# Mutations in a minibinder against an Anoxybacillus HicB-like antitoxin protein

The target was an Anoxybacillus protein containing a HicB-like antitoxin domain, of the kind found in toxin-antitoxin systems.

Target sequence, possibly one domain of the full protein: MAVYQFYAIIQKDEEDDGYIVTFPDLDNCFTYGETLVEAVEMAEDVLLTMLDYMEEIGEDIPVASSVEKFKELLPSGASLVNIEIDTDTLTNVS

The binder was a 76-residue minibinder with this starting sequence: QNLLVVFFDRNGRRLSMDEMLRVAKEEGLEDPARMIEKLREMIEDPGRSMREIIKFAGDLKKSLRKYGFRMFMREQ

Computed backbone of the complex, before any changes:
């Protein structure tokens, strides 16, 4: 059973009306949404897709950090969102 | 930086960028096809900022999702 939780940092892009999503514990994982709601949806999708790929190829998945690690690093106006996904969901219906 | 872009068809099978482009053209998905060609150009451009690539890849991801395709991009 592979349930993962990672924090996403969602920042409004100052040059556009959109939001950039990064995962502090996953240097290589990022996405973008035009609204905050869409950015959260994209964060869930990219996290699920990337982690499922990493499991498939046998790449090590890092241990998620606690919220305390990110409190002092959160930029002004950014949102910290806990994203929980279960990679077994892709092998099960819905 | 070296970027890996992975696409997935509606059945969850991996597609390369060339394969995804071919599928998009075959299905007449003009916007995704144009955007895939643009993304390739942006990745090959040494002067293109990573911020610009991330934002454009997000737009492409959104466009592909409407037709049932998924993608992610990662730095290697």
């Amino acid at each position: 059973m592979a349930v993962y939780q990672f924090y996403a940092i969602i920042q409004k892009d100052e040059e556009d009306d959109g939001y950039i999503v990064t995962f502090p514990d996953l240097d290589n994982c990022f996405t973008y949404g035009e609204t905050l709601v869409e950015a959260v949806e994209m964060a869930e999708d990219v996290l699920l897709t990337m982690l499922d790929y990493m499991e498939e190829i046998g790449e090590d998945i890092p241990v998620a950090s606690s919220v305390e690690k990110f409190k002092e690093l959160l930029p002004s106006g950014a949102s910290l969102v806990n994203i929980e996904i279960d990679t077994d969901t892709l092998t099960n219906v819905s | 930086q070296n970027l890996l872009v992975v696409f997935f068809d509606r059945n969850g099978r991996r597609l390369s960028m060339d394969e995804m482009l071919r599928v998009a053209k075959e299905e007449g998905l003009e916007d995704p096809a144009r955007m895939i060609e643009k993304l390739r150009e942006m990745i090959e451009d040494p002067g293109r900022s990573m911020r610009e690539i991330i934002k454009f890849a997000g737009d492409l991801k959104k466009s592909l999702r409407k037709y049932g395709f998924r993608m992610f991009m990662r730095e290697q």

The site on the target combined a strand surface (I20, F30, T31, Y32) with a helical face (including E38, M42, D45, T49, M50 and Y53), bordered by acidic loop residues (D13, E15, D16, E34, E59). The starting binder engaged it mainly through helix 3 and strand 3.

Each round applied one or two mutations to the best design so far, called the parent sequence, and was judged against it. All structures and outcomes were computed, and none was confirmed by experiment.

Round 1. The mutations E44R in helix 2 and E75P in strand 3 decreased predicted affinity. Binder E44 had made no consistent contact, whereas E75 had formed a backbone hydrogen bond to target N28. Proline restricts the backbone and lacks an amide hydrogen, so it may have disturbed that bond. The mutant could not be placed reliably on the target, which left this explanation untested.

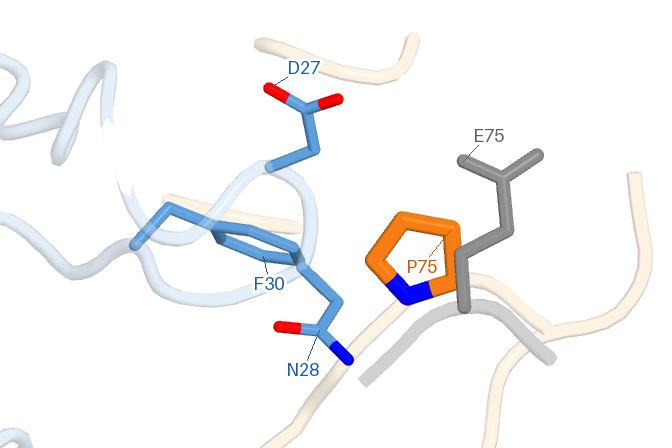
Binder mutation E75P is shown with the old side chain in gray, the new one in orange, and target D27, N28 and F30 in blue. Only one of the repeated predictions is pictured each time, with dashes for its possible hydrogen bonds; a bond that most other predictions lack is treated as absent in the text.

Round 2. With V5A in strand 1 and K61Q in helix 3, predicted binding was much stronger. Binder K61 had formed a salt bridge with target D45. Glutamine instead hydrogen-bonded to target T31, D45 and the backbone of M42, and also packed against M42. An amide that both donates and accepts hydrogen bonds may have suited this spot better than a charge. Position 5 stayed outside the interface, although its share of the gain was not isolated. Both mutations were carried forward.

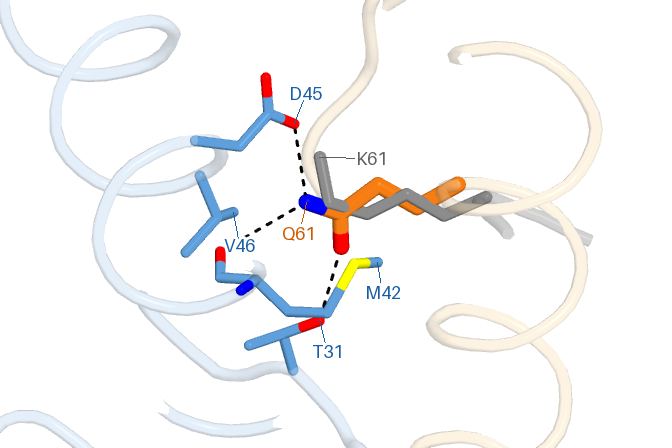
Binder mutation K61Q is shown with target T31, M42, D45 and V46.

Round 3. R51A, in helix 3, made the design less likely to bind, by the model. The arginine had paired with target D13 and rested against E15 and I20, while alanine only grazed I20. The small side chain apparently lacked the reach and charge needed to engage this acidic loop, and the parent sequence was kept.

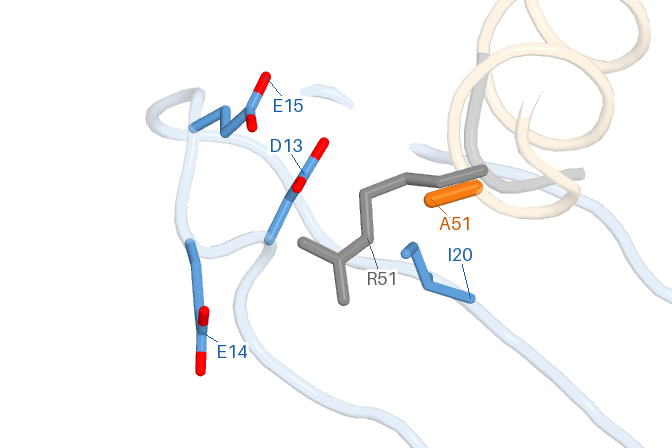
Target D13, E14, E15 and I20 are drawn around binder mutation R51A.

Round 4. R51H and K62Q, both in helix 3, sharply decreased predicted affinity. Histidine replaced the salt bridge to target D13 with a hydrogen bond and lost contact with I20. Binder Q62 still lay against target E38 and M42 but gave up the lysine's salt bridges to E34 and E38. Removing positive charge opposite acidic surfaces was the likely cause, though the loss could not be divided between the mutations.

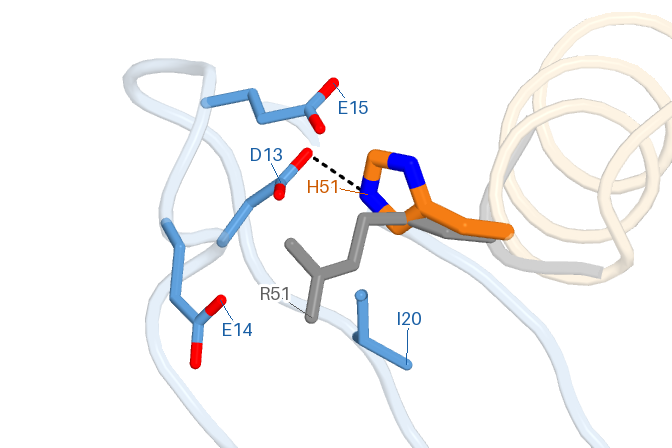
Binder mutation R51H appears beside target D13, E14, E15 and I20.

Round 5. After R51F and D59P in helix 3, predicted binding was much weaker. Phenylalanine preserved packing against target I20 but could not form the salt bridge to D13. Proline removed a negative charge that had sat close to target E34, yet it probably also distorted the helix. Elsewhere, binder M50 lost contact with target F30, as did binder E75 with target N28.

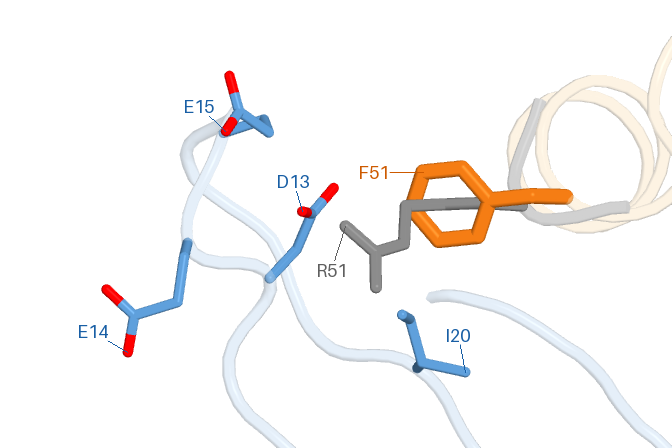
Binder mutation R51F is shown with target D13, E14, E15 and I20.

Round 6. Combining R14M in strand 2 with M50R in helix 3 caused a large decrease in predicted affinity. Binder position 14 packed against target Y53 with either side chain. Binder M50 had lain against target F30, whereas arginine only brushed D27 and F30. The loss of this hydrophobic contact was the more plausible cause, although neither mutation was tested alone.

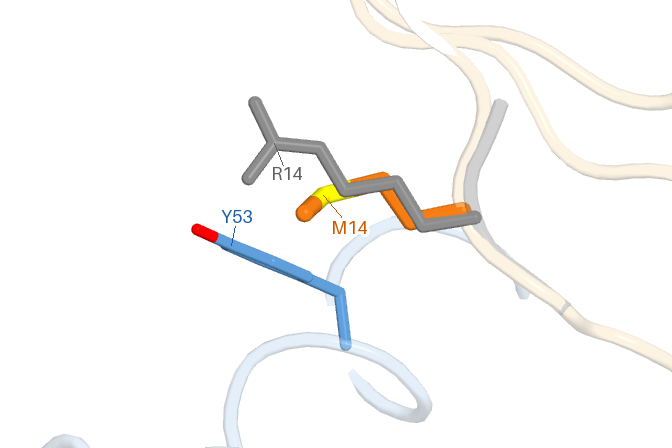
Binder mutation R14M is drawn next to target Y53.

Round 7. G58E in helix 3 and F72Y in strand 3 left the design far less likely to bind, by the model. No reliable bound arrangement emerged. In the parent sequence, G58 had sat close to target T31, Y32 and M42, where a glutamate may not have fitted. Binder F72 had packed against target T49, M50 and Y53, so the added hydroxyl could also have interfered.

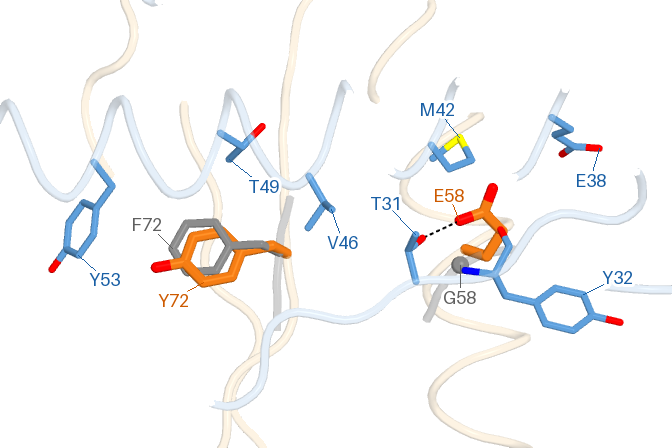
Binder mutations F72Y and G58E are shown with target T31, Y32, E38, M42, V46, T49 and Y53.

Round 8. F72V, in strand 3, increased predicted affinity. Valine kept the contacts with target T49 and M50 but no longer reached Y53, which binder V6 now met. Binder R70 and R74 gained packing against target T49 and M50, respectively, while binder Q61 lost its contacts with target M42 and D45. A compact, strand-favoring side chain may have let its neighbors settle against the target helix. The mutation entered the parent sequence.

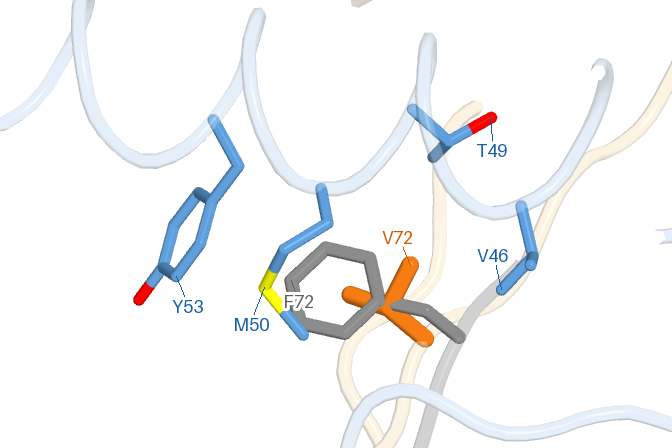
Target V46, T49, M50 and Y53 are drawn around binder mutation F72V.

Round 9. With G58S alone, in helix 3, predicted binding was much weaker. Serine packed against target Y32 and hydrogen-bonded to its backbone. However, binder I54 exchanged its contact with target I20 for one with T31, and binder K55 stopped packing against target D16. Even a small side chain here seemed to shift the helix, at a cost that the new hydrogen bond did not repay.

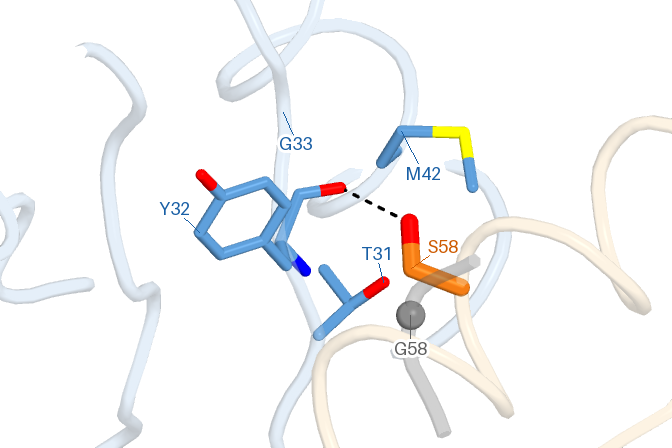
Binder mutation G58S appears with target T31, Y32, G33 and M42.

Round 10. R74M, in strand 3, decreased predicted affinity. Methionine retained the packing against target M50 and Y53 but lost the salt bridge to E59, and the bridge between binder R70 and target D45 also disappeared. Because the packing survived, the result suggested that the arginine's charge mattered in its own right.

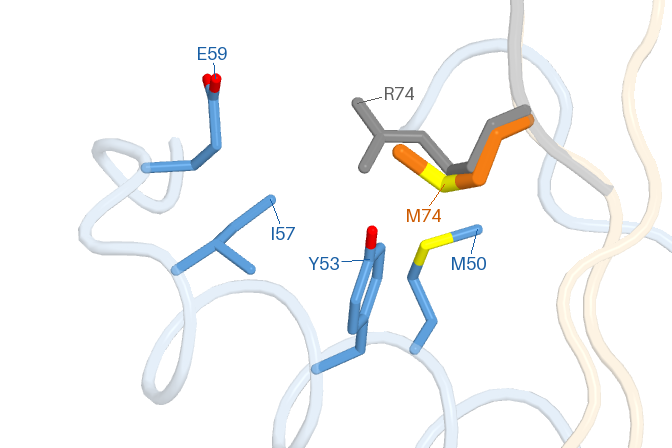
Binder mutation R74M is shown with target M50, Y53, I57 and E59.

Round 11. The strand 3 pair R70Y and V72H weakened predicted binding. Tyrosine lay against target D45 and T49 without the arginine's salt bridge to D45. Histidine contacted target V46, T49 and M50, with hydrogen bonds to T49 and the M50 backbone. These additions may have been outweighed by the lost charge or by the cost of burying a polar ring, but the contacts did not settle the question.

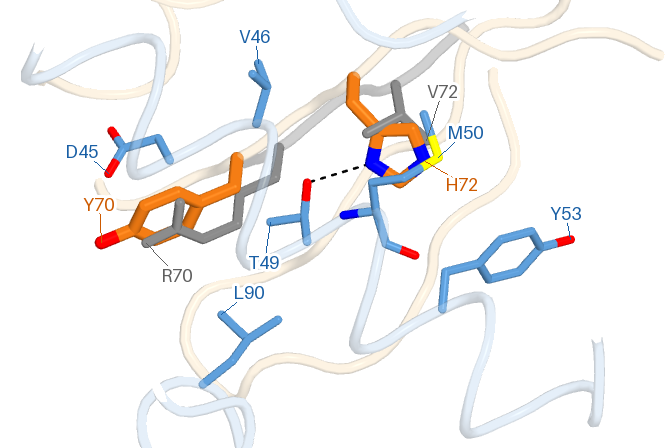
Binder mutations V72H and R70Y are drawn with target D45, V46, T49, M50, Y53 and L90.

Round 12. R51K, in helix 3, made binding less likely, by the model. Lysine kept the salt bridge to target D13, added one to E15, and packed against I20 in place of E15. These local contacts did not explain the decline, although binder R70 again lost its bridge to target D45. Positive charge alone was apparently insufficient to replace the arginine.

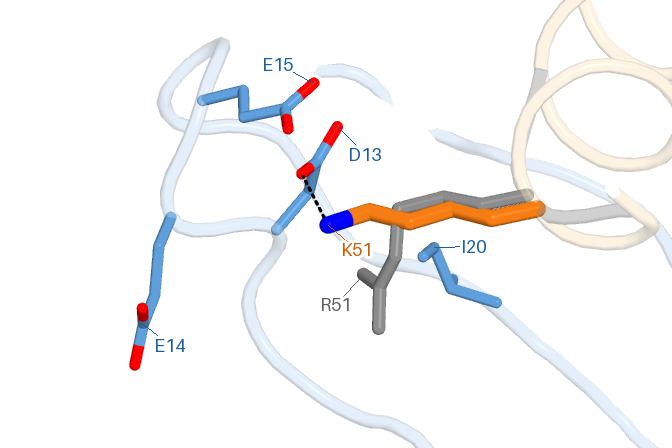
Binder mutation R51K appears beside target D13, E14, E15 and I20.

Round 13. With D59R and Q61A in helix 3, predicted affinity increased. Binder D59 had faced the like charge of target E34, whereas arginine formed salt bridges with D16 and E34 and lay against Y32. Binder K55 also gained bridges to target D13 and D16. Alanine gave up the glutamine's hydrogen bond to target T31 and only skimmed M42. The charge reversal offered a plausible explanation, but it was not tested separately. Both mutations were carried forward.

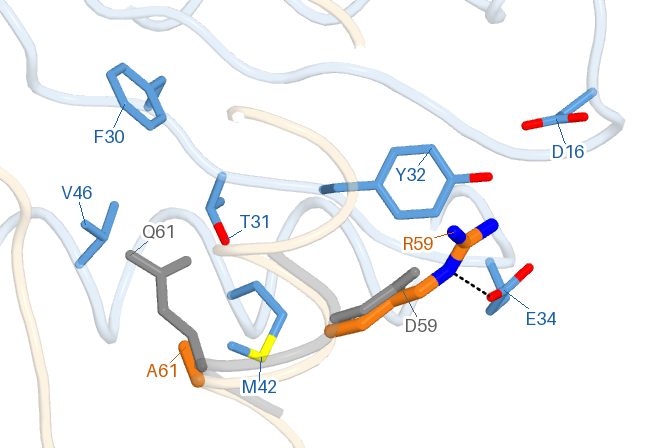
Binder mutations D59R and Q61A are shown with target D16, F30, T31, Y32, E34, M42 and V46.

Round 14. K55F in helix 3 and R74S in strand 3 greatly weakened predicted binding. Phenylalanine still touched target D13 and I20 but lost the lysine's salt bridges to D13 and D16 and its contact with Y32. Serine lost the arginine's bridge to target E59 and its packing against target M50, and scarcely reached Y53. Both ends of the interface thus lost charge pairing, and each probably contributed.

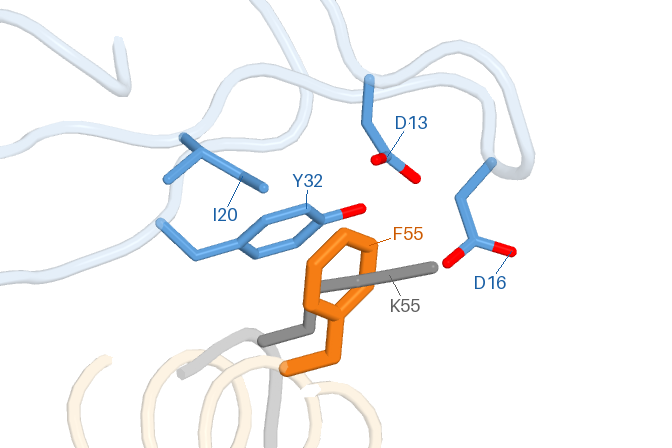
Target D13, D16, I20 and Y32 are drawn around binder mutation K55F.

Round 15. R48T, in a binder loop, left predicted affinity essentially unchanged. Neither side chain made lasting contact with the target, which suggested that this positive charge lay too far from the site to matter much. Binder R51 lost its packing against target I20 without evident cost. The parent sequence was retained.

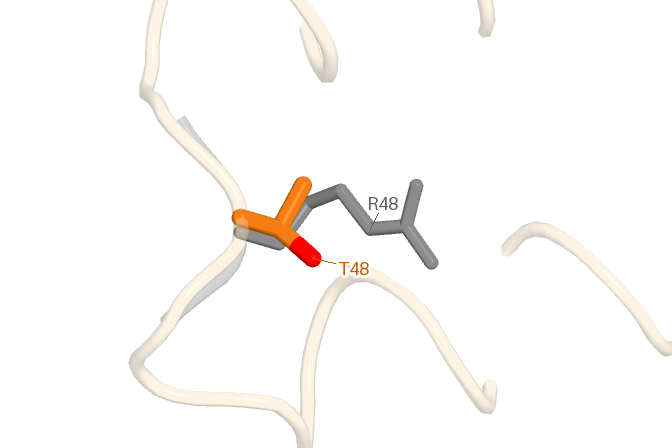
Binder mutation R48T is shown with no target residue near enough to draw.

Round 16. After R51N and R65Y in helix 3, the design was far less likely to bind, by the model. Binder R51 had formed salt bridges with target D13 and E15 and packed against E15 and I20, while asparagine offered only a hydrogen bond to D13. Tyrosine replaced a salt bridge to target D45 with packing against M42 and D45. Neutral contacts again seemed poor substitutes for charge pairs.

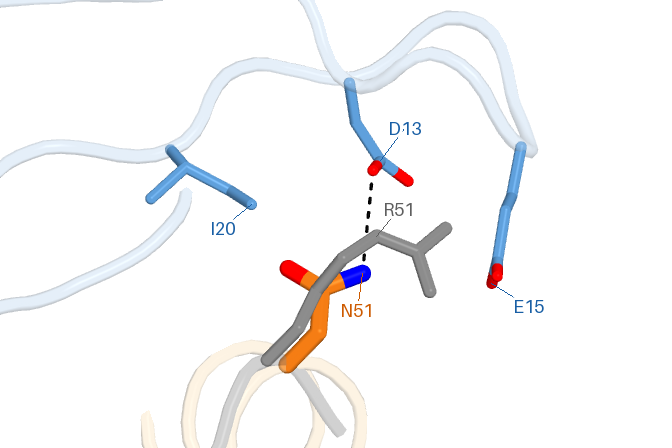
Binder mutation R51N appears with target D13, E15 and I20.

Round 17. I43L in helix 2 and R48V in the loop produced no appreciable change in predicted binding. Neither position engaged the target consistently before or after, and the only contact gained was packing of binder R65 against target D45. Both substitutions appeared to be tolerated, but they were not adopted.

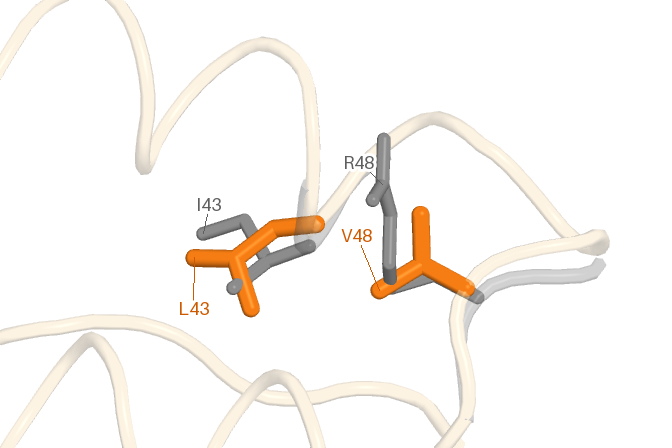
Binder mutations I43L and R48V are shown, too distant from the target for its residues to appear.

Round 18. K55L, in helix 3, sharply decreased predicted affinity. Leucine kept only the contact with target Y32, losing the salt bridges to D13 and D16 and the packing against D13 and I20. Binder M50, R51 and R59 also lost their respective contacts with target F30, I20 and E34. The lysine therefore seemed to help hold this whole stretch of helix against the site.

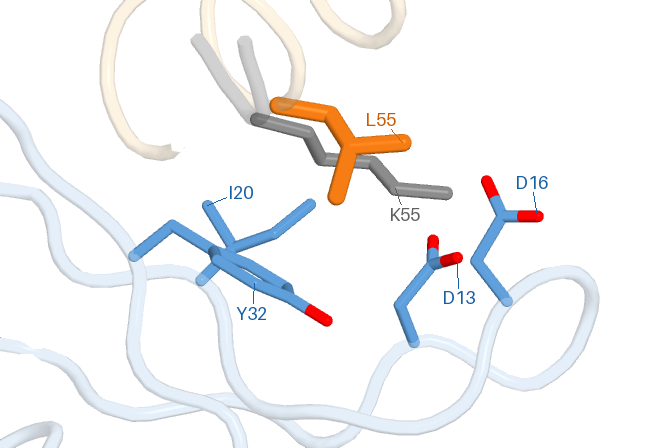
Binder mutation K55L is drawn with target D13, D16, I20 and Y32.

Round 19. With V72L and R74H in strand 3, predicted binding was weaker. Leucine reached target Y53 as well as T49 and M50, while binder V6 lost its contact with Y53, restoring the pattern seen with phenylalanine. Histidine stayed against target Y53 but lost the M50 packing and the E59 salt bridge. Added bulk at position 72, lost charge at position 74, or both could have been responsible.

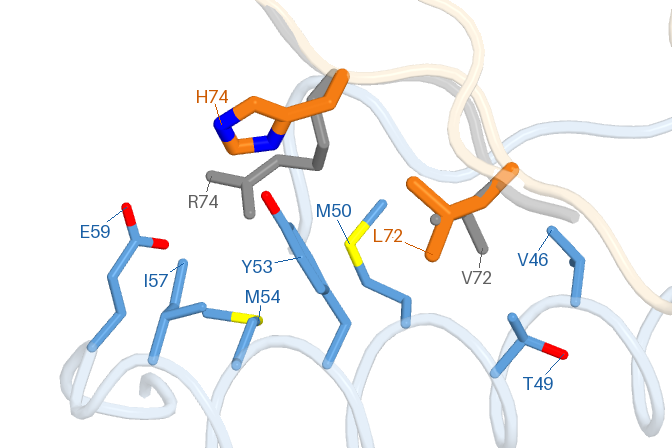
Binder mutations R74H and V72L are shown with target V46, T49, M50, Y53, M54, I57 and E59.

The best design overall came from round 13 and differed from the start by V5A, D59R, K61A (by way of glutamine) and F72V. Its predicted binding was much stronger than that of the starting design, and its interface was modelled with confidence.

Final sequence: QNLLAVFFDRNGRRLSMDEMLRVAKEEGLEDPARMIEKLREMIEDPGRSMREIIKFAGRLAKSLRKYGFRMVMREQ

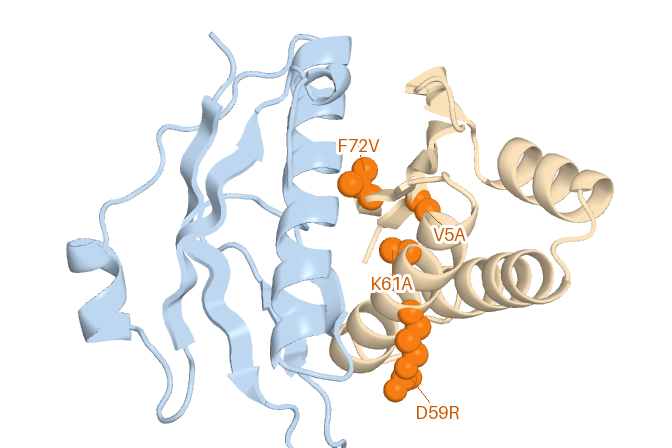
The final complex is shown with the target in pale blue, the binder in pale orange, and side chains that differ from the start as orange spheres.

Taken together, the predictions favored a binder helix with long, positively charged side chains facing the target's acidic residues. The clearest evidence concerned binder R51, opposite target D13 and E15, and binder K55, opposite target D13 and D16. Even lysine fell short at position 51. Binder R59, K62 and R65 extended the pattern to target E34, E38 and D45, although their support came only from paired mutations. On strand 3, the model preferred arginine at position 74, where it both packed against the target helix and paired with target E59.

Between these charges, the predictions favored a close, largely nonpolar fit. Glycine was preferred at binder position 58, and valine over phenylalanine at position 72, while the improved designs carried a neutral glutamine or alanine at position 61. Binder M50, I54 and M73 covered target F30, and binder V6, F8 and R14 lay against target Y53, though none of these was tested alone. The model disfavored neutralizing the interface's basic residues at 51, 55 or 74 and adding a side chain at 58, even when new hydrogen bonds formed. Paired mutations also cautioned against proline in helix 3 or strand 3. Binder positions 43 and 48, away from the site, tolerated the substitutions tried without a gain in predicted affinity.